Researcher: The target is a bacterial addiction module antidote protein of the HigA family.

Target sequence: MAMKKPPHPGRQIRTALEAAGMNITDGAAHLGVTRNTLSRVVNGLAGISPEMAIRLAKAFGGTPDIWVRMQAGYDLAQAMAHQDKIKVTPLKYAQTGKEIRVD

Starting nanobody, numbered sequentially along the chain: QVQLQESGGGLVQAGGSLRLSCAASAADISNYLLGWYRQAPGKERAAAAAAFPDGSTYAADSVKGRFTISRDNAKNTVYLQMNSLKPEDTAVYYCAALVVRPEATLYWGQGTQVTVSS

Modelled complex:
Amino acid sequence: MAMKKPPHPGRQIRTALEAAGMNITDGAAHLGVTRNTLSRVVNGLAGISPEMAIRLAKAFGGTPDIWVRMQAGYDLAQAMAHQDKIKVTPLKYAQTGKEIRVD
Amino acid sequence: QVQLQESGGGLVQAGGSLRLSCAASAADISNYLLGWYRQAPGKERAAAAAAFPDGSTYAADSVKGRFTISRDNAKNTVYLQMNSLKPEDTAVYYCAALVVRPEATLYWGQGTQVTVSS
Repeated sequence: MAMKKPPHPGRQIRTALEAAGMNITDGAAHLGVTRNTLSRVVNGLAGISPEMAIRLAKAFGGTPDIWVRMQAGYDLAQAMAHQDKIKVTPLKYAQTGKEIRVD
Repeated sequence: QVQLQESGGGLVQAGGSLRLSCAASAADISNYLLGWYRQAPGKERAAAAAAFPDGSTYAADSVKGRFTISRDNAKNTVYLQMNSLKPEDTAVYYCAALVVRPEATLYWGQGTQVTVSS
């Protein structure tokens, strides 16, 4: 079953900024971060760190866990789009004529 | 799903006051970002004021000092006190709630007309 493609976390923050009537400059001041720090996260050039997740939850609601999971879900979806390029070699078991399984 | 119902709009003379109310259909709004937006004829919808979950507020420069947003979490209601009204404040005023659960979703009310005569 293919995972659904979650929205980019930056879009969620843009929605929150719109709800507050803030541009990125105002939002950064409110969140206690630099404009560049917020701009990078909003534009998808940086992820939502645990500290940023706490700041976002305090300002816009939800919980820090929700904001962290939003980023993780996006990152996993991106990786799943190229999962066939991720190669994993199965472990080999005993070289005798019979398989030996150890729990 | 959050439903929002505005009330308190109407016609008022310049210099007058109005108080808008917005009732939310929710069990608990304490973790919501709540706001009032307005849209004048031919203009884009713009934020007028916001009340954050932590109790802080924000007001756009055009209304700062004249409009005050407040919330009553026990009544699931947000208010906009509008003082020293000007003709340029004439707009449809919308209540909005940002709910993060898990997506950040912005819910809108139906709007209430405010008309300020000169």

Modeller: All the structures and binding effects here come from computation, not measurement.

Researcher: The binder's Val100, in CDR3, rests against the target's Gly61, Gly62 and Trp67. What happens to predicted affinity with tryptophan in place of Val100?

Modeller: It falls, and no reliable bound arrangement emerges. The large ring probably cannot fit where valine lies close to the target's backbone.

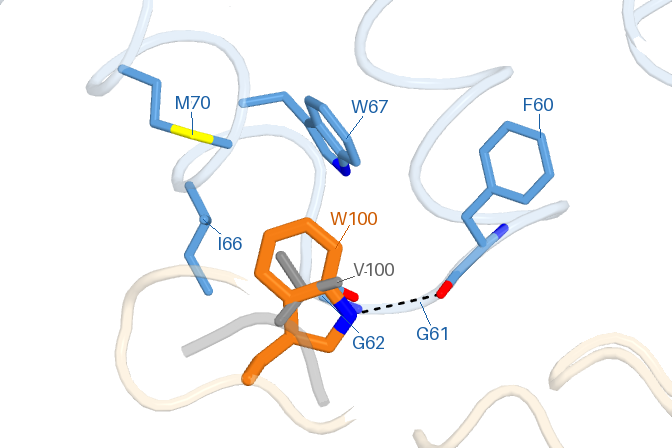
Tryptophan in place of Val100 near the target's Gly61, Gly62 and Trp67, with the old side chain gray, the new one orange and target residues blue. Throughout, dashed lines are the polar contacts of just the one model drawn; the text follows the consensus of the predictions, so the two can differ.

Researcher: The binder's Asn31, in CDR1, touches the target's Gly61 and Gly62 and hydrogen-bonds to the Gly62 backbone. Its Leu98, in CDR3, meets the target's Ala16 and Ala19. Tell me whether lysine in place of Asn31, with valine in place of Leu98, leaves predicted binding better or worse.

Modeller: Worse, and the model cannot place this candidate with confidence. Lysine may forfeit the hydrogen bond, or valine may be too short to reach the helix; the two effects cannot be separated.

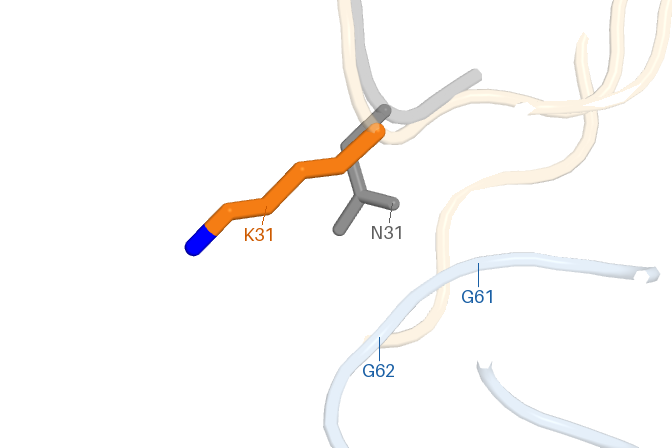
Lysine in place of Asn31, beside the target's Gly61 and Gly62.

Researcher: In CDR2, Phe52 lies against the target's Ala20, Met22 and His30. Assess whether methionine in place of Phe52 is likely to gain or lose affinity.

Modeller: Likely to gain a great deal. Methionine contacts the target's Met22, and the binder's Ser56 picks up a hydrogen bond to His30. A flexible chain may settle here more easily than a rigid ring. This becomes the best design so far.

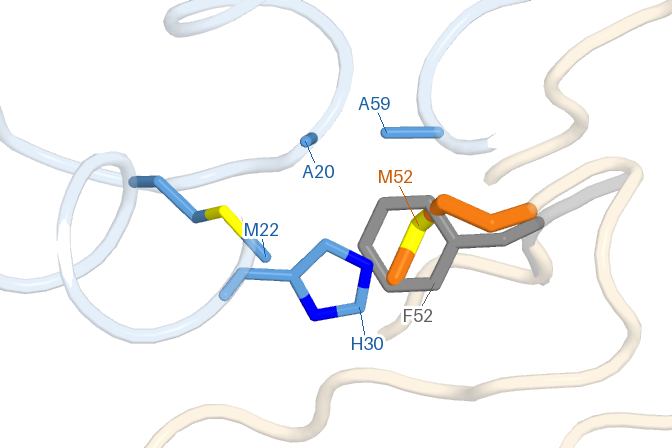
Methionine in place of Phe52, with the target's Ala20, Met22, His30 and Ala59.

Researcher: Pro102, in CDR3, only grazes the target's Ile66 and Met70. What does asparagine in place of Pro102 do to predicted affinity?

Modeller: It rises, so Asn102 joins Met52 in the best design so far. Asparagine just brushes the target's Met70, and contacts do not explain the gain. Perhaps a polar residue suits this seemingly exposed turn.

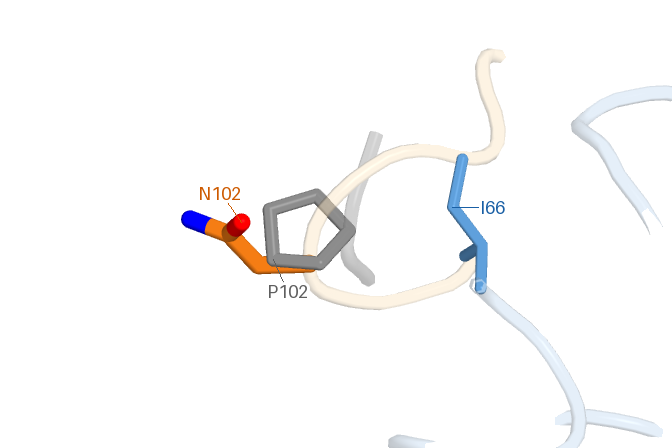
Asparagine in place of Pro102, near the target's Ile66.

Researcher: Asn31 still holds the target's Gly61 and Gly62, with its hydrogen bond to the backbone. Is modelled binding better or worse with alanine in place of Asn31?

Modeller: Worse. Alanine hardly reaches either glycine, the hydrogen bond disappears, and the binder's Met52 loses the target's Met22. The asparagine amide seems to anchor this loop.

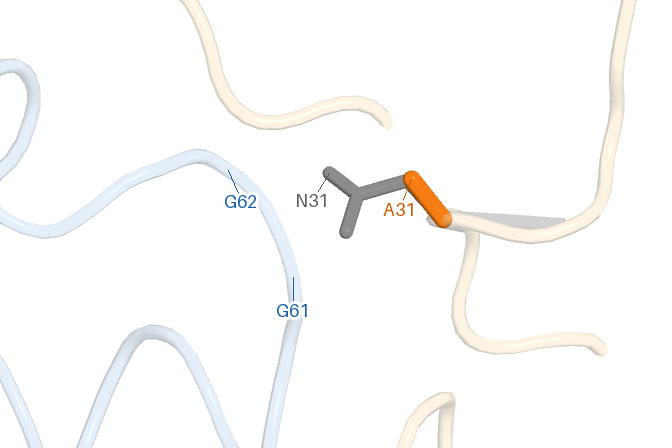
Alanine in place of Asn31, beside the target's Gly61 and Gly62.

Researcher: The binder's Met52 contacts the target's Met22. Is tyrosine in place of Met52 likely to gain or lose affinity?

Modeller: Likely to lose heavily. Tyrosine touches the target's Ala20, Met22 and His30, much as phenylalanine does. But the binder's Ala50 and Tyr58 lose Ala20, and its Asp54 loses a hydrogen bond to His30, despite some new contacts elsewhere. Both aromatic residues trail methionine, suggesting that a ring here unsettles CDR2.

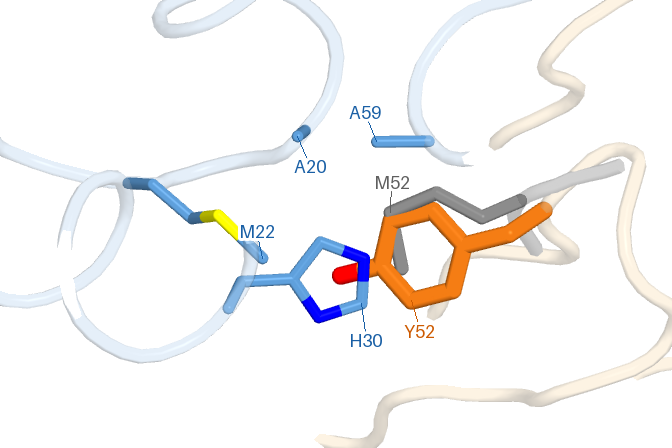
Tyrosine in place of Met52, with the target's Ala20, Met22, His30 and Ala59.

Researcher: Asn102 scarcely touches the target's Met70. What happens to computed affinity with leucine in place of Asn102?

Modeller: It falls. Leucine makes the same marginal contact, so it probably adds hydrophobic surface with nothing to bury it against.

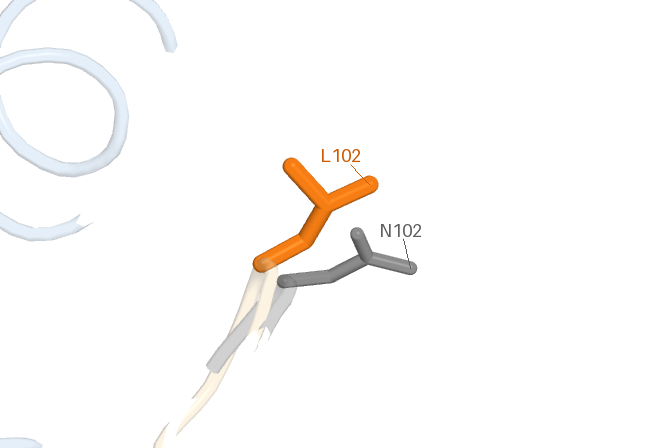
Leucine in place of Asn102, with no target residue close enough to show.

Researcher: Next door, Arg101 brushes the target's Ile66. Tell me whether tyrosine in place of Arg101 makes predicted binding better or worse than in the best design so far.

Modeller: Worse. Tyrosine gets no more purchase on Ile66. The binder's Leu33 gains the target's Phe60, while its Asn31 stops packing against Gly62. These small shifts give no clear cause.

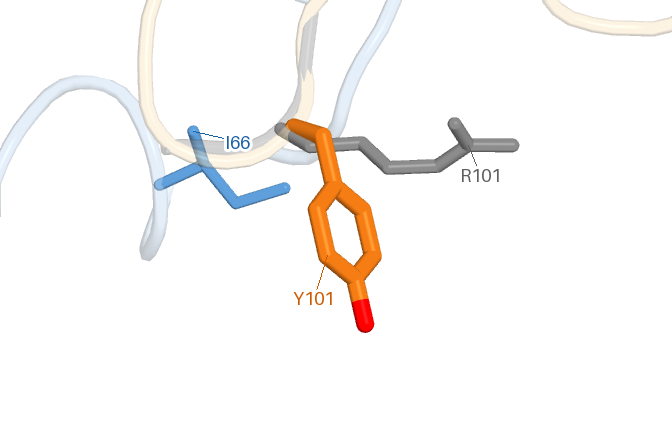
Tyrosine in place of Arg101, near the target's Ile66.

Researcher: Ala104, in CDR3, sits against the target's Gln12 and hydrogen-bonds to it through its own backbone. Assess the likely effect on affinity of leucine in place of Ala104.

Modeller: A likely loss. Leucine reaches the target's Gln12, Thr15, Ala16, Trp67 and Met70, and CDR1 and CDR2 gain contacts too, but the bond to Gln12 is gone. The extra bulk may push the binder's backbone out of position. Touching more of the target need not mean fitting it better.

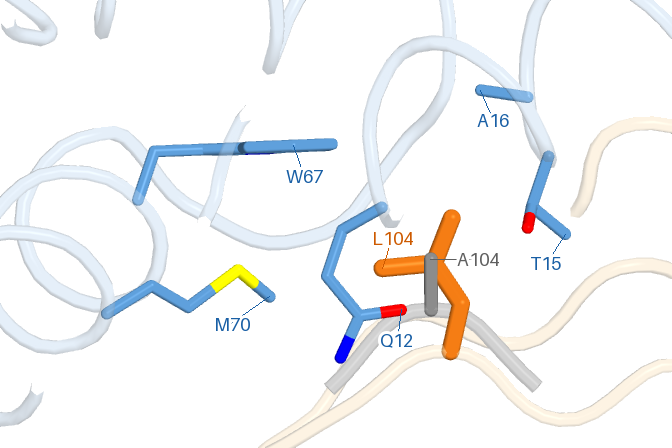
Leucine in place of Ala104, among the target's Gln12, Thr15, Ala16, Trp67 and Met70.

Researcher: Back to Asn102 and its faint contact with the target's Met70. How does predicted affinity respond to methionine in place of Asn102?

Modeller: It drops. Methionine also only skims Met70, and elsewhere the binder's Leu33 gains the target's Phe60 while its Met52 loses Met22. Asparagine outperforms proline, leucine and methionine, which fits a position facing mostly water.

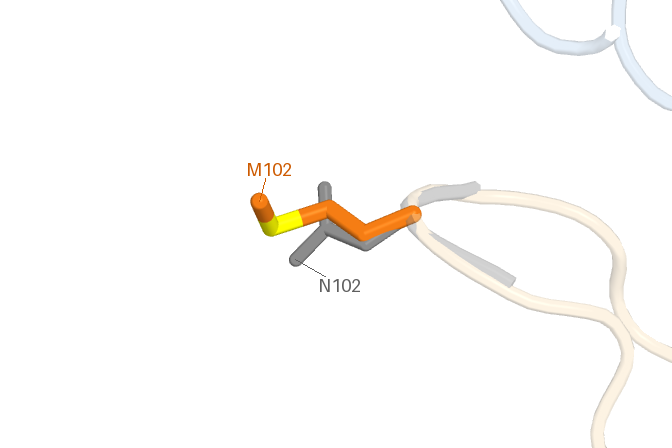
Methionine in place of Asn102, with no target residue within drawing range.

Researcher: The binder's Ala50, in CDR2, meets the target's Ala20. Does leucine in place of Ala50 leave modelled binding better or worse?

Modeller: Much worse. Leucine still touches Ala20, and the binder's Pro53 gains Gly61, but its Met52, Asp54 and Tyr58 lose contacts with the target's Met22, His30 and Ala20, respectively. The larger side chain probably wedges the surfaces apart.

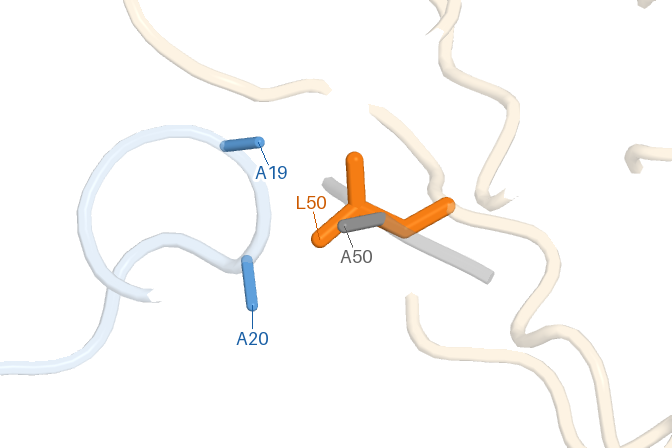
Leucine in place of Ala50, facing the target's Ala19 and Ala20.

Researcher: Tyr58, in CDR2, lies on the target's Ala20 and Gly21 and hydrogen-bonds to the Gly21 backbone. Glu103, in CDR3, grazes the target's Pro7, Gln12 and Met70. Is a candidate with leucine in place of Tyr58 and isoleucine in place of Glu103 likely to gain or lose affinity?

Modeller: Likely to lose. Leu58 contacts the target's Met22, which the binder's Met52 gives up, and Ile103 rests on Gln12. Leucine cannot make the hydrogen bond to Gly21, a plausible cost, but either mutation could be responsible.

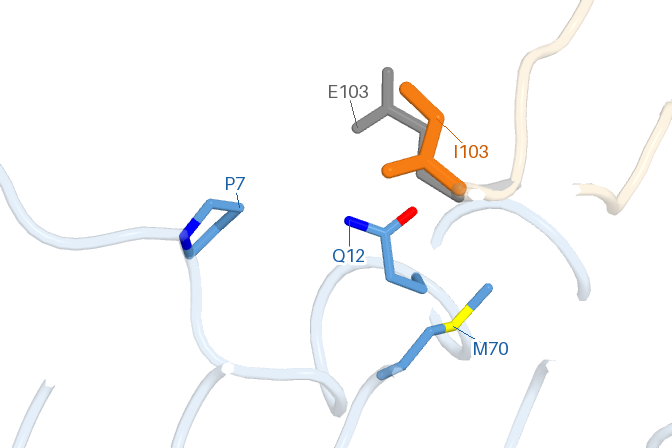
Isoleucine in place of Glu103, with the target's Pro7, Gln12 and Met70.

Researcher: Leu33, in CDR1, covers the target's Ala19 and Ala20, and Tyr58 still holds Ala20 and Gly21. What happens to predicted affinity with valine in place of Leu33 and arginine in place of Tyr58?

Modeller: It rises, and both enter the best design so far. Val33 keeps the two alanines and adds the target's Phe60. Arg58 hydrogen-bonds to the Ala20 and Gly21 backbones, lies along Met22 and forms a salt bridge with Asp26. The binder's Tyr37, Leu98 and Leu106 also gain contacts on the helix bearing Ala19. The charge pairing is an appealing explanation, but neither mutation can take the credit alone.

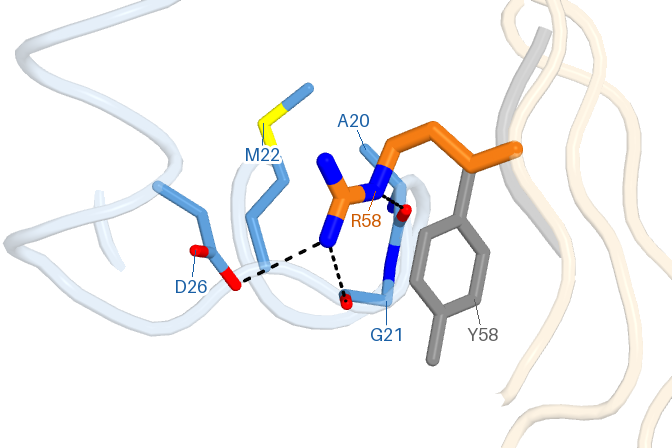
Arginine in place of Tyr58, with the target's Ala20, Gly21, Met22 and Asp26.

Researcher: Ser56, in CDR2, now barely reaches the target's His30, while Leu98 covers its Thr15, Ala16 and Ala19. Tell me whether aspartate in place of Ser56, with glutamate in place of Leu98, leaves computed binding better or worse.

Modeller: Far worse, with no dependable model of the complex. Burying glutamate against a largely nonpolar helix face would be costly, though the aspartate may also contribute.

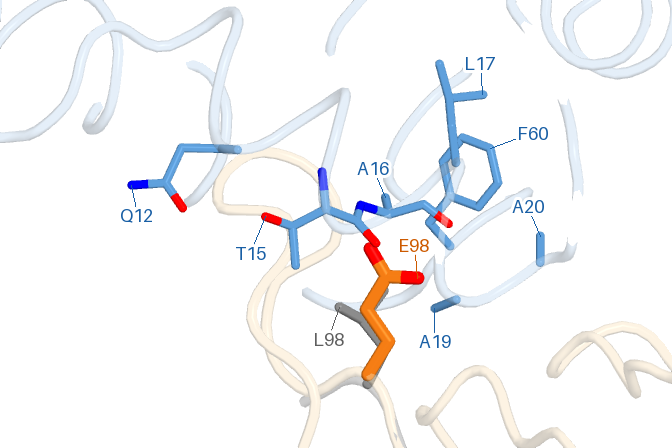
Glutamate in place of Leu98, overlaid on the earlier design's pose near the target's Thr15, Ala16, Ala19 and Phe60.

Researcher: Arg58 pairs with the target's Asp26, touches Met22 and bonds to the Ala20 and Gly21 backbones. Assess whether lysine in place of Arg58 is likely to gain or lose affinity.

Modeller: Likely neither; affinity probably holds, and arginine stays. Lysine lacks the backbone bonds but keeps the salt bridge and lies against Gly21 and Met22. That suggests a long, positively charged side chain matters more than those particular bonds.

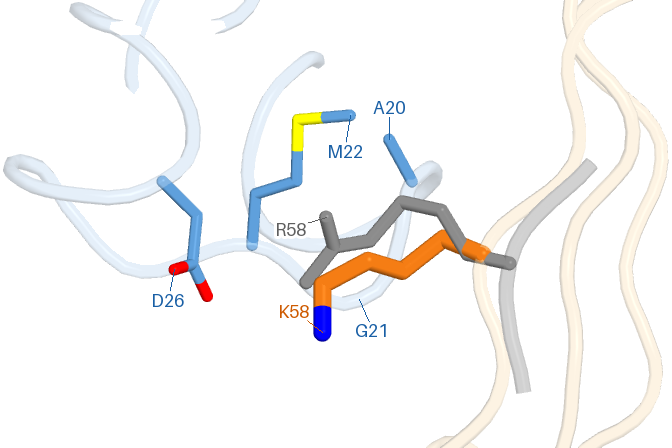
Lysine in place of Arg58, with the target's Ala20, Gly21, Met22 and Asp26.

Researcher: Val100 still sits on the target's Gly61, Gly62 and Trp67. What happens to predicted affinity with leucine in place of Val100?

Modeller: It falls. Leucine touches the same residues and the binder's Ala104 gains the target's Thr15, so the contacts show no obvious loss. Since tryptophan also does worse, the site probably prefers something compact.

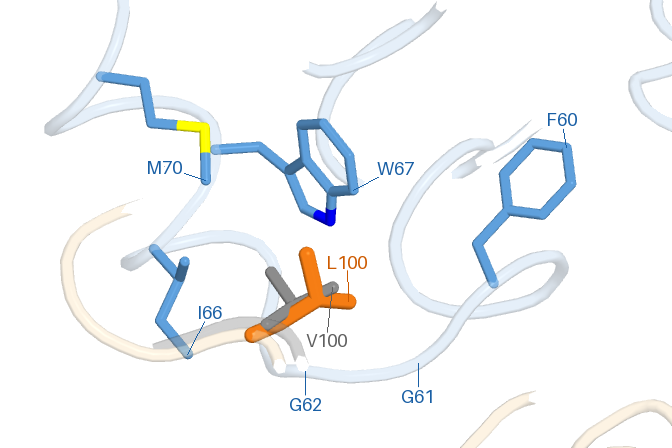
Leucine in place of Val100, near the target's Gly61, Gly62 and Trp67.

Researcher: Which design comes out best overall?

Modeller: The one carrying Val33, Met52, Arg58 and Asn102. It is predicted to bind far better than the starting nanobody, with a confidently modelled interface.

Its sequence: QVQLQESGGGLVQAGGSLRLSCAASAADISNYVLGWYRQAPGKERAAAAAAMPDGSTRAADSVKGRFTISRDNAKNTVYLQMNSLKPEDTAVYYCAALVVRNEATLYWGQGTQVTVSS

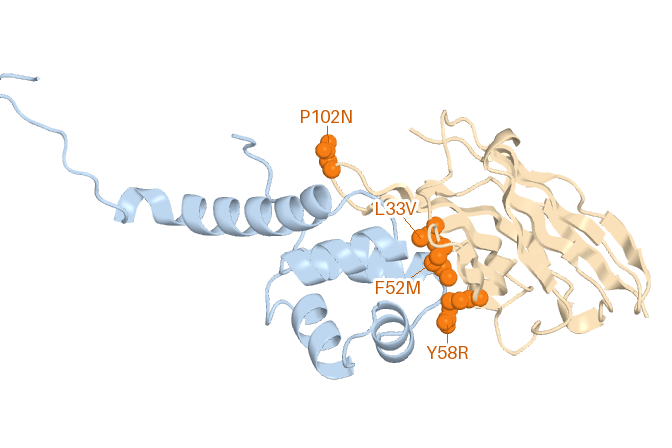
The final complex, with the target pale blue, the binder pale orange and side chains that differ from the start shown as orange spheres.

Researcher: What does this target want from a binder?

Modeller: The predictions favor a close, mostly nonpolar fit over the target's Ala16, Ala19, Ala20 and Phe60, supplied by the binder's Val33, Ala50, Pro53, Leu98 and Leu106. Position 50 does best small, position 52 with flexible methionine against the target's Met22, and position 100 with compact valine against Gly61, Gly62 and Trp67.

Polar anchors surround that patch. The binder's Asn31 bonds to the target's Gly62 backbone, Tyr37 to the Glu18 and Ala19 backbones, Asp54 to His30, and the backbone of Ala104 to Gln12. Arginine or lysine at 58 pairs with the target's Asp26, and asparagine is preferred at the outlying position 102.

The predictions argue against extra bulk at binder positions 50, 100 and 104, aromatic rings at 52 or 101, hydrophobic residues at 102, and removing the amide at 31. Charge at 98 also looks risky, though that evidence comes only from a paired mutation.